The target is a lipocalin-like domain-containing protein from Bacteroidota.

Target sequence: MKTVFKLSLLILAISLTSCSKDRDNDTSGSQNLTGLAAFLNGEFNVTRTDYNGSLTTVIATIPLNGTGTGTQGFYNFNANAKTVSYSVQTTMQASVLGQNIDFPVNVGGNGTIQYVSDTRFTISDPNNGTTTYDVSNQSSTGLRATTRFETDTLGGTVDLLLDVYLEKK

Starting nanobody, numbered sequentially along the chain: QVQLVEYGGGSVQAGGYLRLSCVASGSTISNYFMGWYRQAPGKERELVASIYKDVLINYADSVKGRFTISRDNAKNTVYLQMNSLKPEDTAVYYCAAARFVSRSFAYWGQGTQVTVSS

This is the structural model for those sequences.
Amino acid sequence: MKTVFKLSLLILAISLTSCSKDRDNDTSGSQNLTGLAAFLNGEFNVTRTDYNGSLTTVIATIPLNGTGTGTQGFYNFNANAKTVSYSVQTTMQASVLGQNIDFPVNVGGNGTIQYVSDTRFTISDPNNGTTTYDVSNQSSTGLRATTRFETDTLGGTVDLLLDVYLEKK
Amino acid sequence: QVQLVEYGGGSVQAGGYLRLSCVASGSTISNYFMGWYRQAPGKERELVASIYKDVLINYADSVKGRFTISRDNAKNTVYLQMNSLKPEDTAVYYCAAARFVSRSFAYWGQGTQVTVSS
Repeated sequence: MKTVFKLSLLILAISLTSCSKDRDNDTSGSQNLTGLAAFLNGEFNVTRTDYNGSLTTVIATIPLNGTGTGTQGFYNFNANAKTVSYSVQTTMQASVLGQNIDFPVNVGGNGTIQYVSDTRFTISDPNNGTTTYDVSNQSSTGLRATTRFETDTLGGTVDLLLDVYLEKK
Repeated sequence: QVQLVEYGGGSVQAGGYLRLSCVASGSTISNYFMGWYRQAPGKERELVASIYKDVLINYADSVKGRFTISRDNAKNTVYLQMNSLKPEDTAVYYCAAARFVSRSFAYWGQGTQVTVSS
């Protein structure tokens, strides 16, 4: 069995300067930062994770719901270049046959950003593929970004929502 | 990064046994799903067995009762004990490691040949 093929996400940063605002194409020529792009710029800390979902194996469906432990990480956004460097470390836990089992998560990389709306952005990373984040609970200094992990692992299928809480450094 | 090397392949008569080892380096295997896959000529690679934290253990139906997966964290090694071997078990056997929620490629060994003759 082959695991998920990594999507090679080569995003060509095509800079077009123009007097008119050019929306709905991949040549974002405007340097005006508004909405989510204005907010998600600079360095952010990962302060908390919440997870809700399951791991389904041949022998059981194991609920995965809780707040991650040992959580740390960062998202360093450059909204003008539409790039991001990021790292998330967190440990999920579930009870399996009366035992508390740790499921460590360590994801990160360098990617490109698409600001889809004021409440949605994506990160495309050659090693991790494209991840869609839905934004909620935005304050002047932070927000909650929710993504869905739906992937196969050896011996099972993971399907969960991960809430990543980001705060400006 | 995890590197995996398989050992213990060879030729054996039907009804015999072999023990495969997968030695990992670069990281400890304690937080990885570890698995054995096999690929016979002209066939797709198939999962044989997998293990996580000694509580999530899975076997292909074709090997249940005959094969046992285990691990030794002190040696950073995963084993496949293969008993009551049949000619249809002939394949290249691969060790694999995957993290829980990584979208990265699984790490794969180079494989070891197992040949079971009648």

All structures and binding outcomes here were predicted by computation, and none has been measured.

The first mutant, Ala98Ser in CDR3, was a better predicted binder than the starting nanobody. Ala98 had rested against target Leu154, whereas serine had no consistent partner. The nanobody shifted, gaining contacts from its Leu56, Asn58 and Phe100 while its Tyr37 and Ser50 drew back from target Leu154. The benefit may have come from this repositioning, since the serine's own contacts did not explain it. This mutant became the reference, the best design so far and the basis for further replacements.

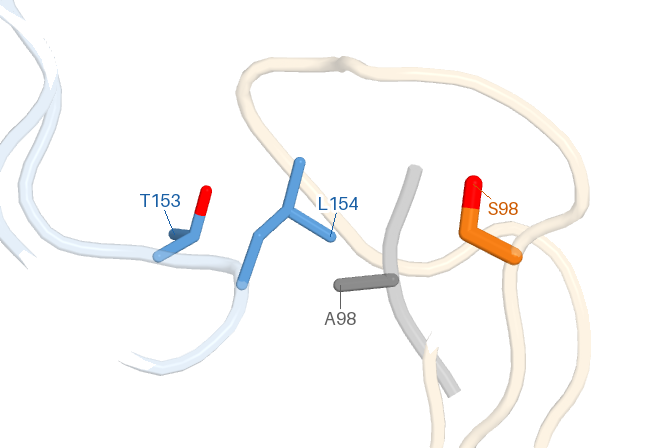
Ala98Ser beside target Thr153 and Leu154, with the old side chain in gray, the new one in orange and target residues in blue. Dashes in these pictures mark polar contacts in a single prediction; the text goes by what most predictions agree on, which may be fewer bonds.

Tyr52Lys in CDR2 made predicted binding much weaker. The tyrosine had lain against target Ile101 and Phe103 and formed a hydrogen bond to the backbone of target Asp102. With lysine, the nanobody could not be placed reliably. A flexible, charged chain is probably a poor substitute for a ring that covers hydrophobic surface while holding a hydroxyl in position.

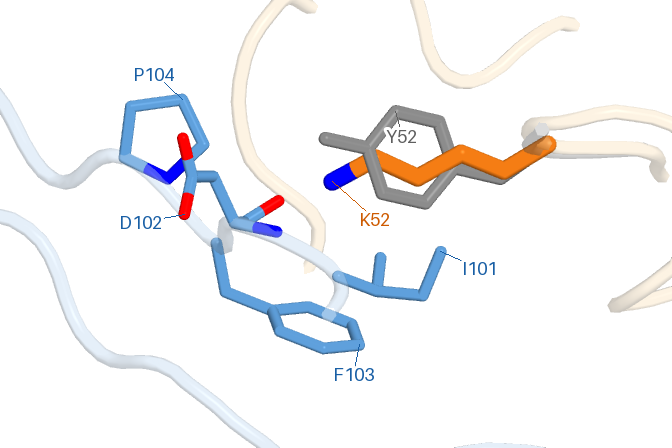
Tyr52Lys overlaid on the reference pose, near target Ile101, Asp102, Phe103 and Pro104.

Predicted affinity decreased sharply with Phe33Leu/Tyr52Phe/Ser102Asn. In CDR1, Phe33 had spanned target Phe103, Pro104 and Leu154, but leucine reached only Thr153. Phe52 kept the tyrosine's hydrophobic contacts and, lacking a hydroxyl, gave up its hydrogen bond. In CDR3, Asn102 traded a backbone hydrogen bond with target Thr153 for one to the backbone of Asn106, along with new contacts nearby. These gains apparently fell short of the losses, though no single replacement could be blamed.

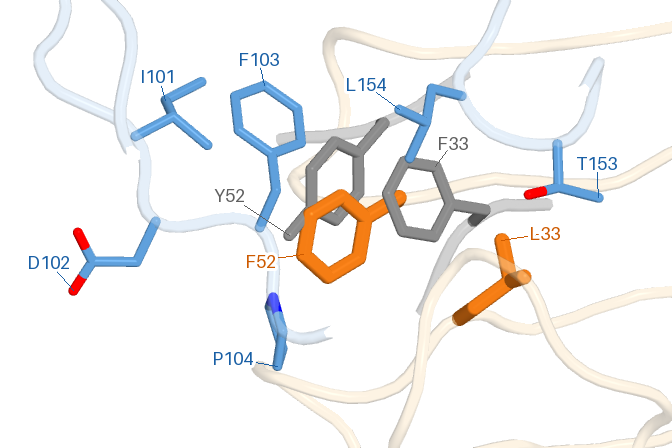
Tyr52Phe and Phe33Leu with target Ile101, Asp102, Phe103, Thr153 and Leu154.

Tyr52Trp/Ser98Gln/Arg99Asn was a far poorer predicted binder, with no dependable binding arrangement. Tryptophan is aromatic, but it is bulkier than tyrosine and may not have reproduced the bond to target Asp102. The replaced CDR3 residues had contributed little direct contact, with Arg99 only grazing target Pro104, although they could have shaped the loop.

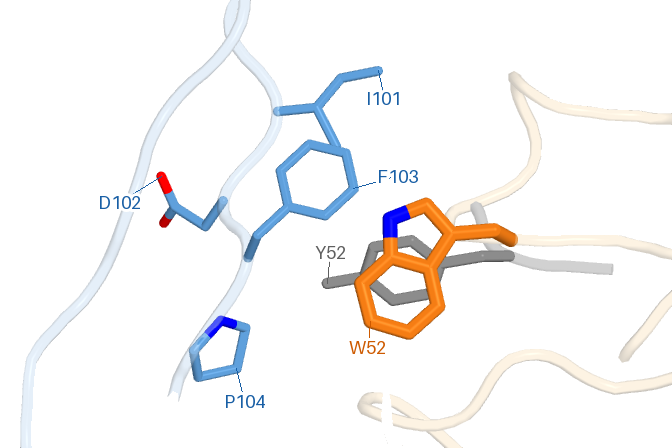
Tyr52Trp next to target Ile101, Asp102, Phe103 and Pro104.

With Phe100Asn, predicted binding was much weaker and the complex became uncertain. This CDR3 ring had lain along target Pro104, Val105 and Asn106. A small polar amide cannot bury the same surface, which suggested that Phe100 was a hydrophobic anchor.

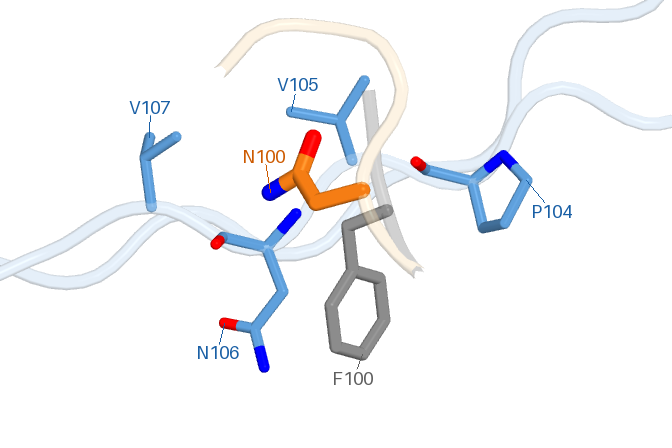
Phe100Asn superimposed on the reference pose, beside target Pro104, Val105, Asn106 and Val107.

Val55Ile/Leu56Met/Val101Asp left predicted affinity essentially unchanged. The CDR2 replacements stayed hydrophobic and kept their partners, with Ile55 adding target Gln99 and Met56 adding target Ile62. In CDR3, Val101 had touched target Phe103 and Leu154 and shared a backbone hydrogen bond with Pro104. Aspartate instead met target Val105 and Val107 and bonded to the backbone of Asn106. Gains and losses may have cancelled as the pose shifted, and the Ala98Ser design remained the reference.

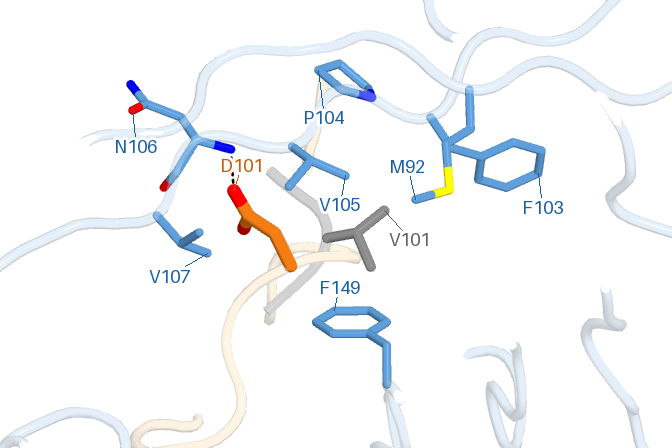
Val101Asp among target Phe103, Pro104, Val105, Asn106 and Val107.

Ser102Lys weakened predicted binding. The serine's backbone hydrogen bond to target Thr153 gave way to a bond between lysine and target Asn128. The nanobody also moved, gaining contact with target Leu154 but losing the contact between its Phe100 and target Pro104. A bond made by a long, mobile side chain may have been worth less than the backbone bond it replaced.

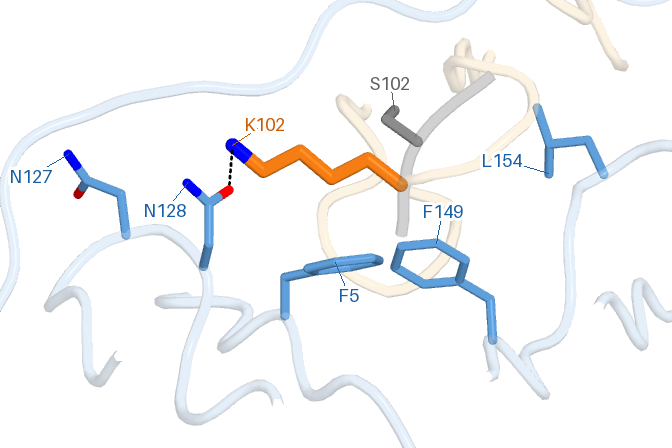
Ser102Lys with target Asn127, Asn128, Phe149 and Leu154.

Phe33Asn/Leu56Gln/Arg99Leu produced a large decrease in predicted affinity, and no credible complex emerged. Leu56 had nestled against target Leu55, Val96 and Phe103, and Phe33 had also covered that phenylalanine. Putting polar amides at both positions plausibly undermined the hydrophobic interface, though their effects could not be separated from the loss of Arg99.

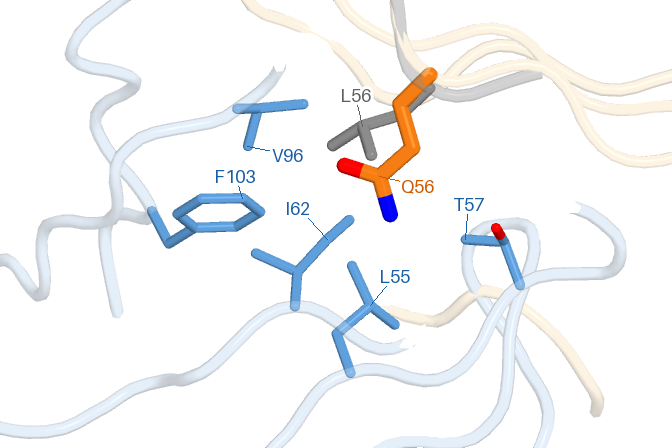
Leu56Gln overlaid on the reference pose, near target Leu55, Ile62, Val96 and Phe103.

Phe33Gln/Ser50Asp/Arg99Glu was also a much poorer predicted binder that could not be positioned with confidence. It removed the ring at position 33 and put a charge at CDR2 position 50, where serine had brushed target Leu154 and Gly155. Burying a carboxylate beside leucine is usually costly, but the charge reversal at position 99 could have contributed too.

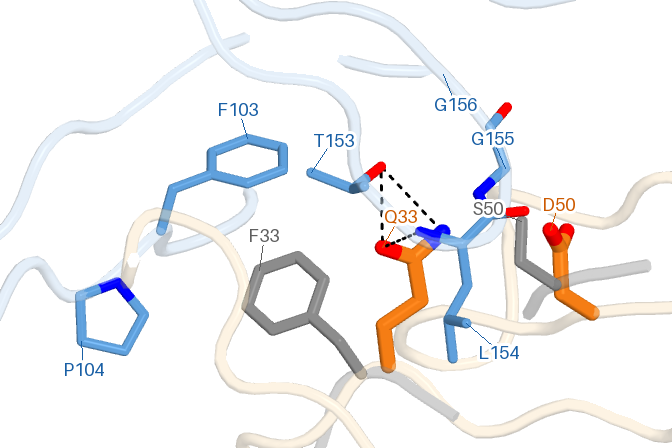
Phe33Gln and Ser50Asp beside target Phe103, Pro104, Leu154 and Gly155.

Predicted binding was far weaker for Tyr52Asn, which again left the complex unresolved. Asparagine can form hydrogen bonds, but it is probably too short to reach target Asp102 as tyrosine did, and it offers Ile101 and Phe103 little hydrophobic surface. As with lysine, polarity alone seemed insufficient here.

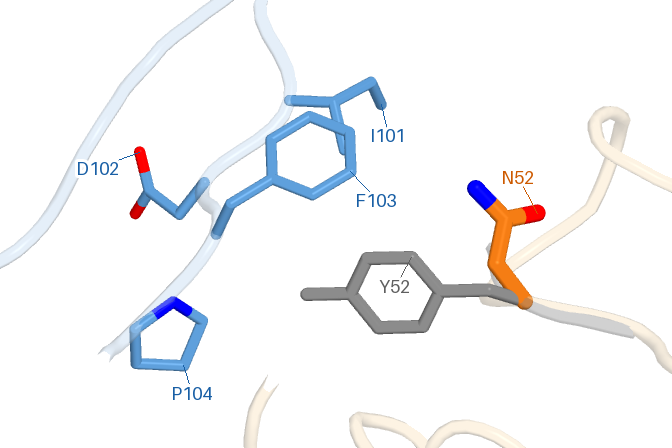
Tyr52Asn placed on the reference pose, with target Ile101, Asp102, Phe103 and Pro104.

Arg103Ser in CDR3 greatly decreased predicted affinity and yielded no reliable placement. The arginine had made only glancing contact with target Asn128, Thr151 and Thr153, too little to explain so large a loss. Its charge, its reach or its influence on the loop may have mattered.

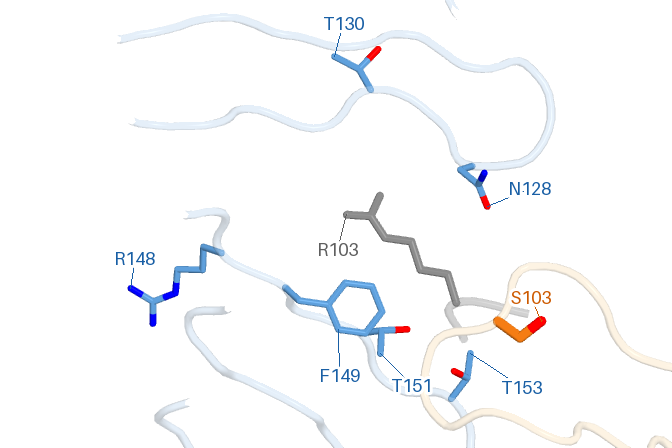
Arg103Ser laid over the reference pose, near target Asn128, Phe149, Thr151 and Thr153.

Val101Leu gave stronger predicted binding. The valine's contacts with target Phe103 and Leu154, and its backbone bond with Pro104, were exchanged for a hydrophobic cluster of target Met92, Val105, Phe149, Val158 and Leu160. Leucine's extra reach probably let it settle among these side chains as the nanobody shifted. The new reference carried Ala98Ser/Val101Leu.

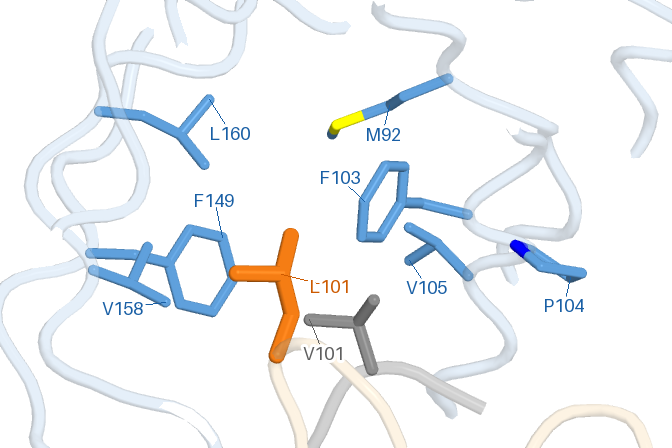
Val101Leu among target Met92, Val105, Phe149, Val158 and Leu160.

Phe33Trp/Ser50Ala/Ser104Asn was a much poorer predicted binder than this reference. Trp33 kept contact with target Phe103, Leu154 and Gly155, Ala50 still met target Leu154, and CDR3 position 104 stayed peripheral. The pose changed, separating nanobody Val55 from target Ile101 and nanobody Phe100 from target Leu64, while other contacts formed. The larger ring may have forced that movement, but the contacts did not clearly account for the outcome.

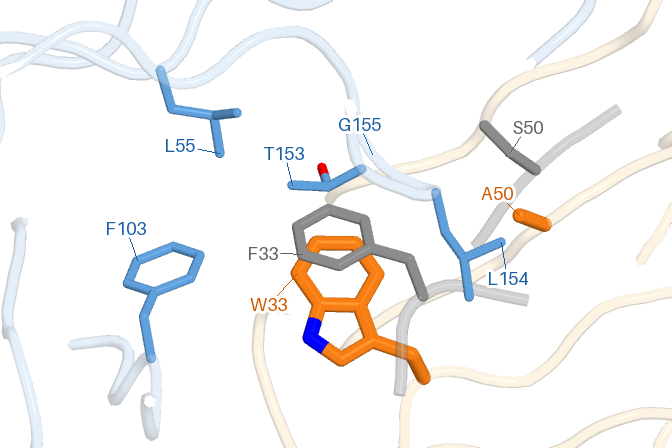
Phe33Trp and Ser50Ala with target Leu55, Phe103, Thr153, Leu154 and Gly155.

Leu56Ile made no appreciable difference to predicted binding and was not kept. Isoleucine retained target Ile62 and Phe103 and exchanged Val96 for Thr57, a fairly even trade for a side chain of the same size and similar hydrophobicity.

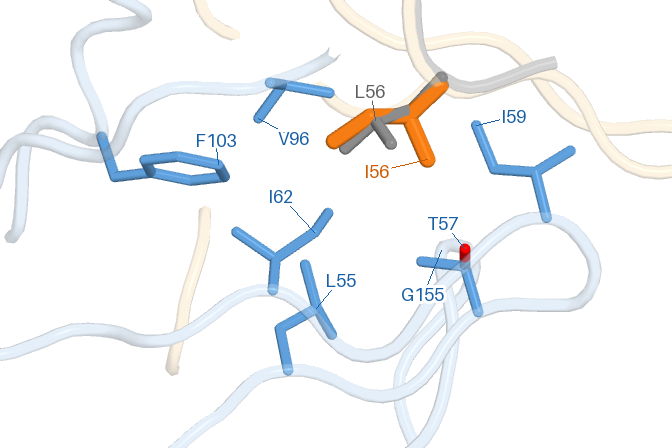
Leu56Ile near target Thr57, Ile62, Val96 and Phe103.

Predicted affinity increased with Leu56Ile/Asn58Gly/Ser98Ala. Ile56 and Gly58 touched the target only lightly, but the unchanged nanobody Ile57 between them now lay against target Thr57 and formed a backbone-to-backbone hydrogen bond with Val58. Glycine may have given CDR2 the room or flexibility to make this approach. Restoring Ala98 swapped a hydrogen bond that serine had by then formed with target Thr153 for the original contact with Leu154. Because Leu56Ile alone had been neutral, the gain presumably needed at least one of the other replacements. All three were kept.

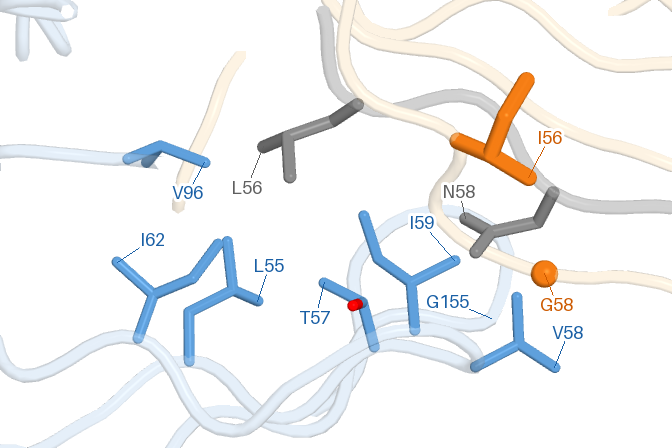
Leu56Ile and Asn58Gly alongside target Thr57, Val58, Ile59 and Ile62.

That mutant was the best design overall, with a confidently modelled interface and much stronger predicted binding than the starting nanobody. With position 98 back to alanine, its net replacements were Leu56Ile/Asn58Gly/Val101Leu.

Final sequence: QVQLVEYGGGSVQAGGYLRLSCVASGSTISNYFMGWYRQAPGKERELVASIYKDVIIGYADSVKGRFTISRDNAKNTVYLQMNSLKPEDTAVYYCAAARFLSRSFAYWGQGTQVTVSS

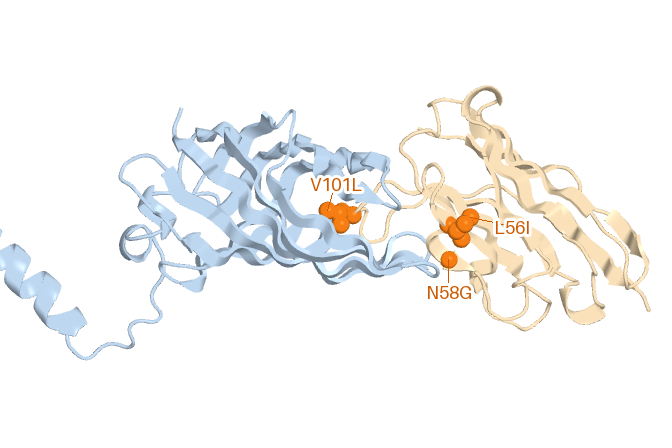
The final complex, with the target in pale blue, the nanobody in pale orange and side chains that differ from the start as orange spheres.

For this target, the predictions favor well-fitted hydrophobic side chains supported by hydrogen bonds to the target's backbone. In CDR3, they favor Phe100 against target Leu64, Phe103 and Val158, and Leu101 against target Val105, Phe149, Val158 and Leu160. Arg103 is worth keeping, and in the final model it bonded to the backbone of target Asn128. In CDR2, Tyr52 supplies both a ring for target Ile101 and Phe103 and a hydroxyl for the backbone of Asp102. Position 56 tolerates leucine or isoleucine, and Gly58 is compatible with backbone pairing between nanobody Ile57 and target Val58.

Target Leu154 is best surrounded by the nanobody's Phe33 and Tyr37 and small residues at positions 50, 96 and 98, with the choice of alanine or serine at 98 depending on context. The predictions argue against lysine or asparagine at position 52, asparagine at 100, lysine at 102 and serine at 103. Replacing Phe33 also looks risky, although that was only ever tried alongside other changes.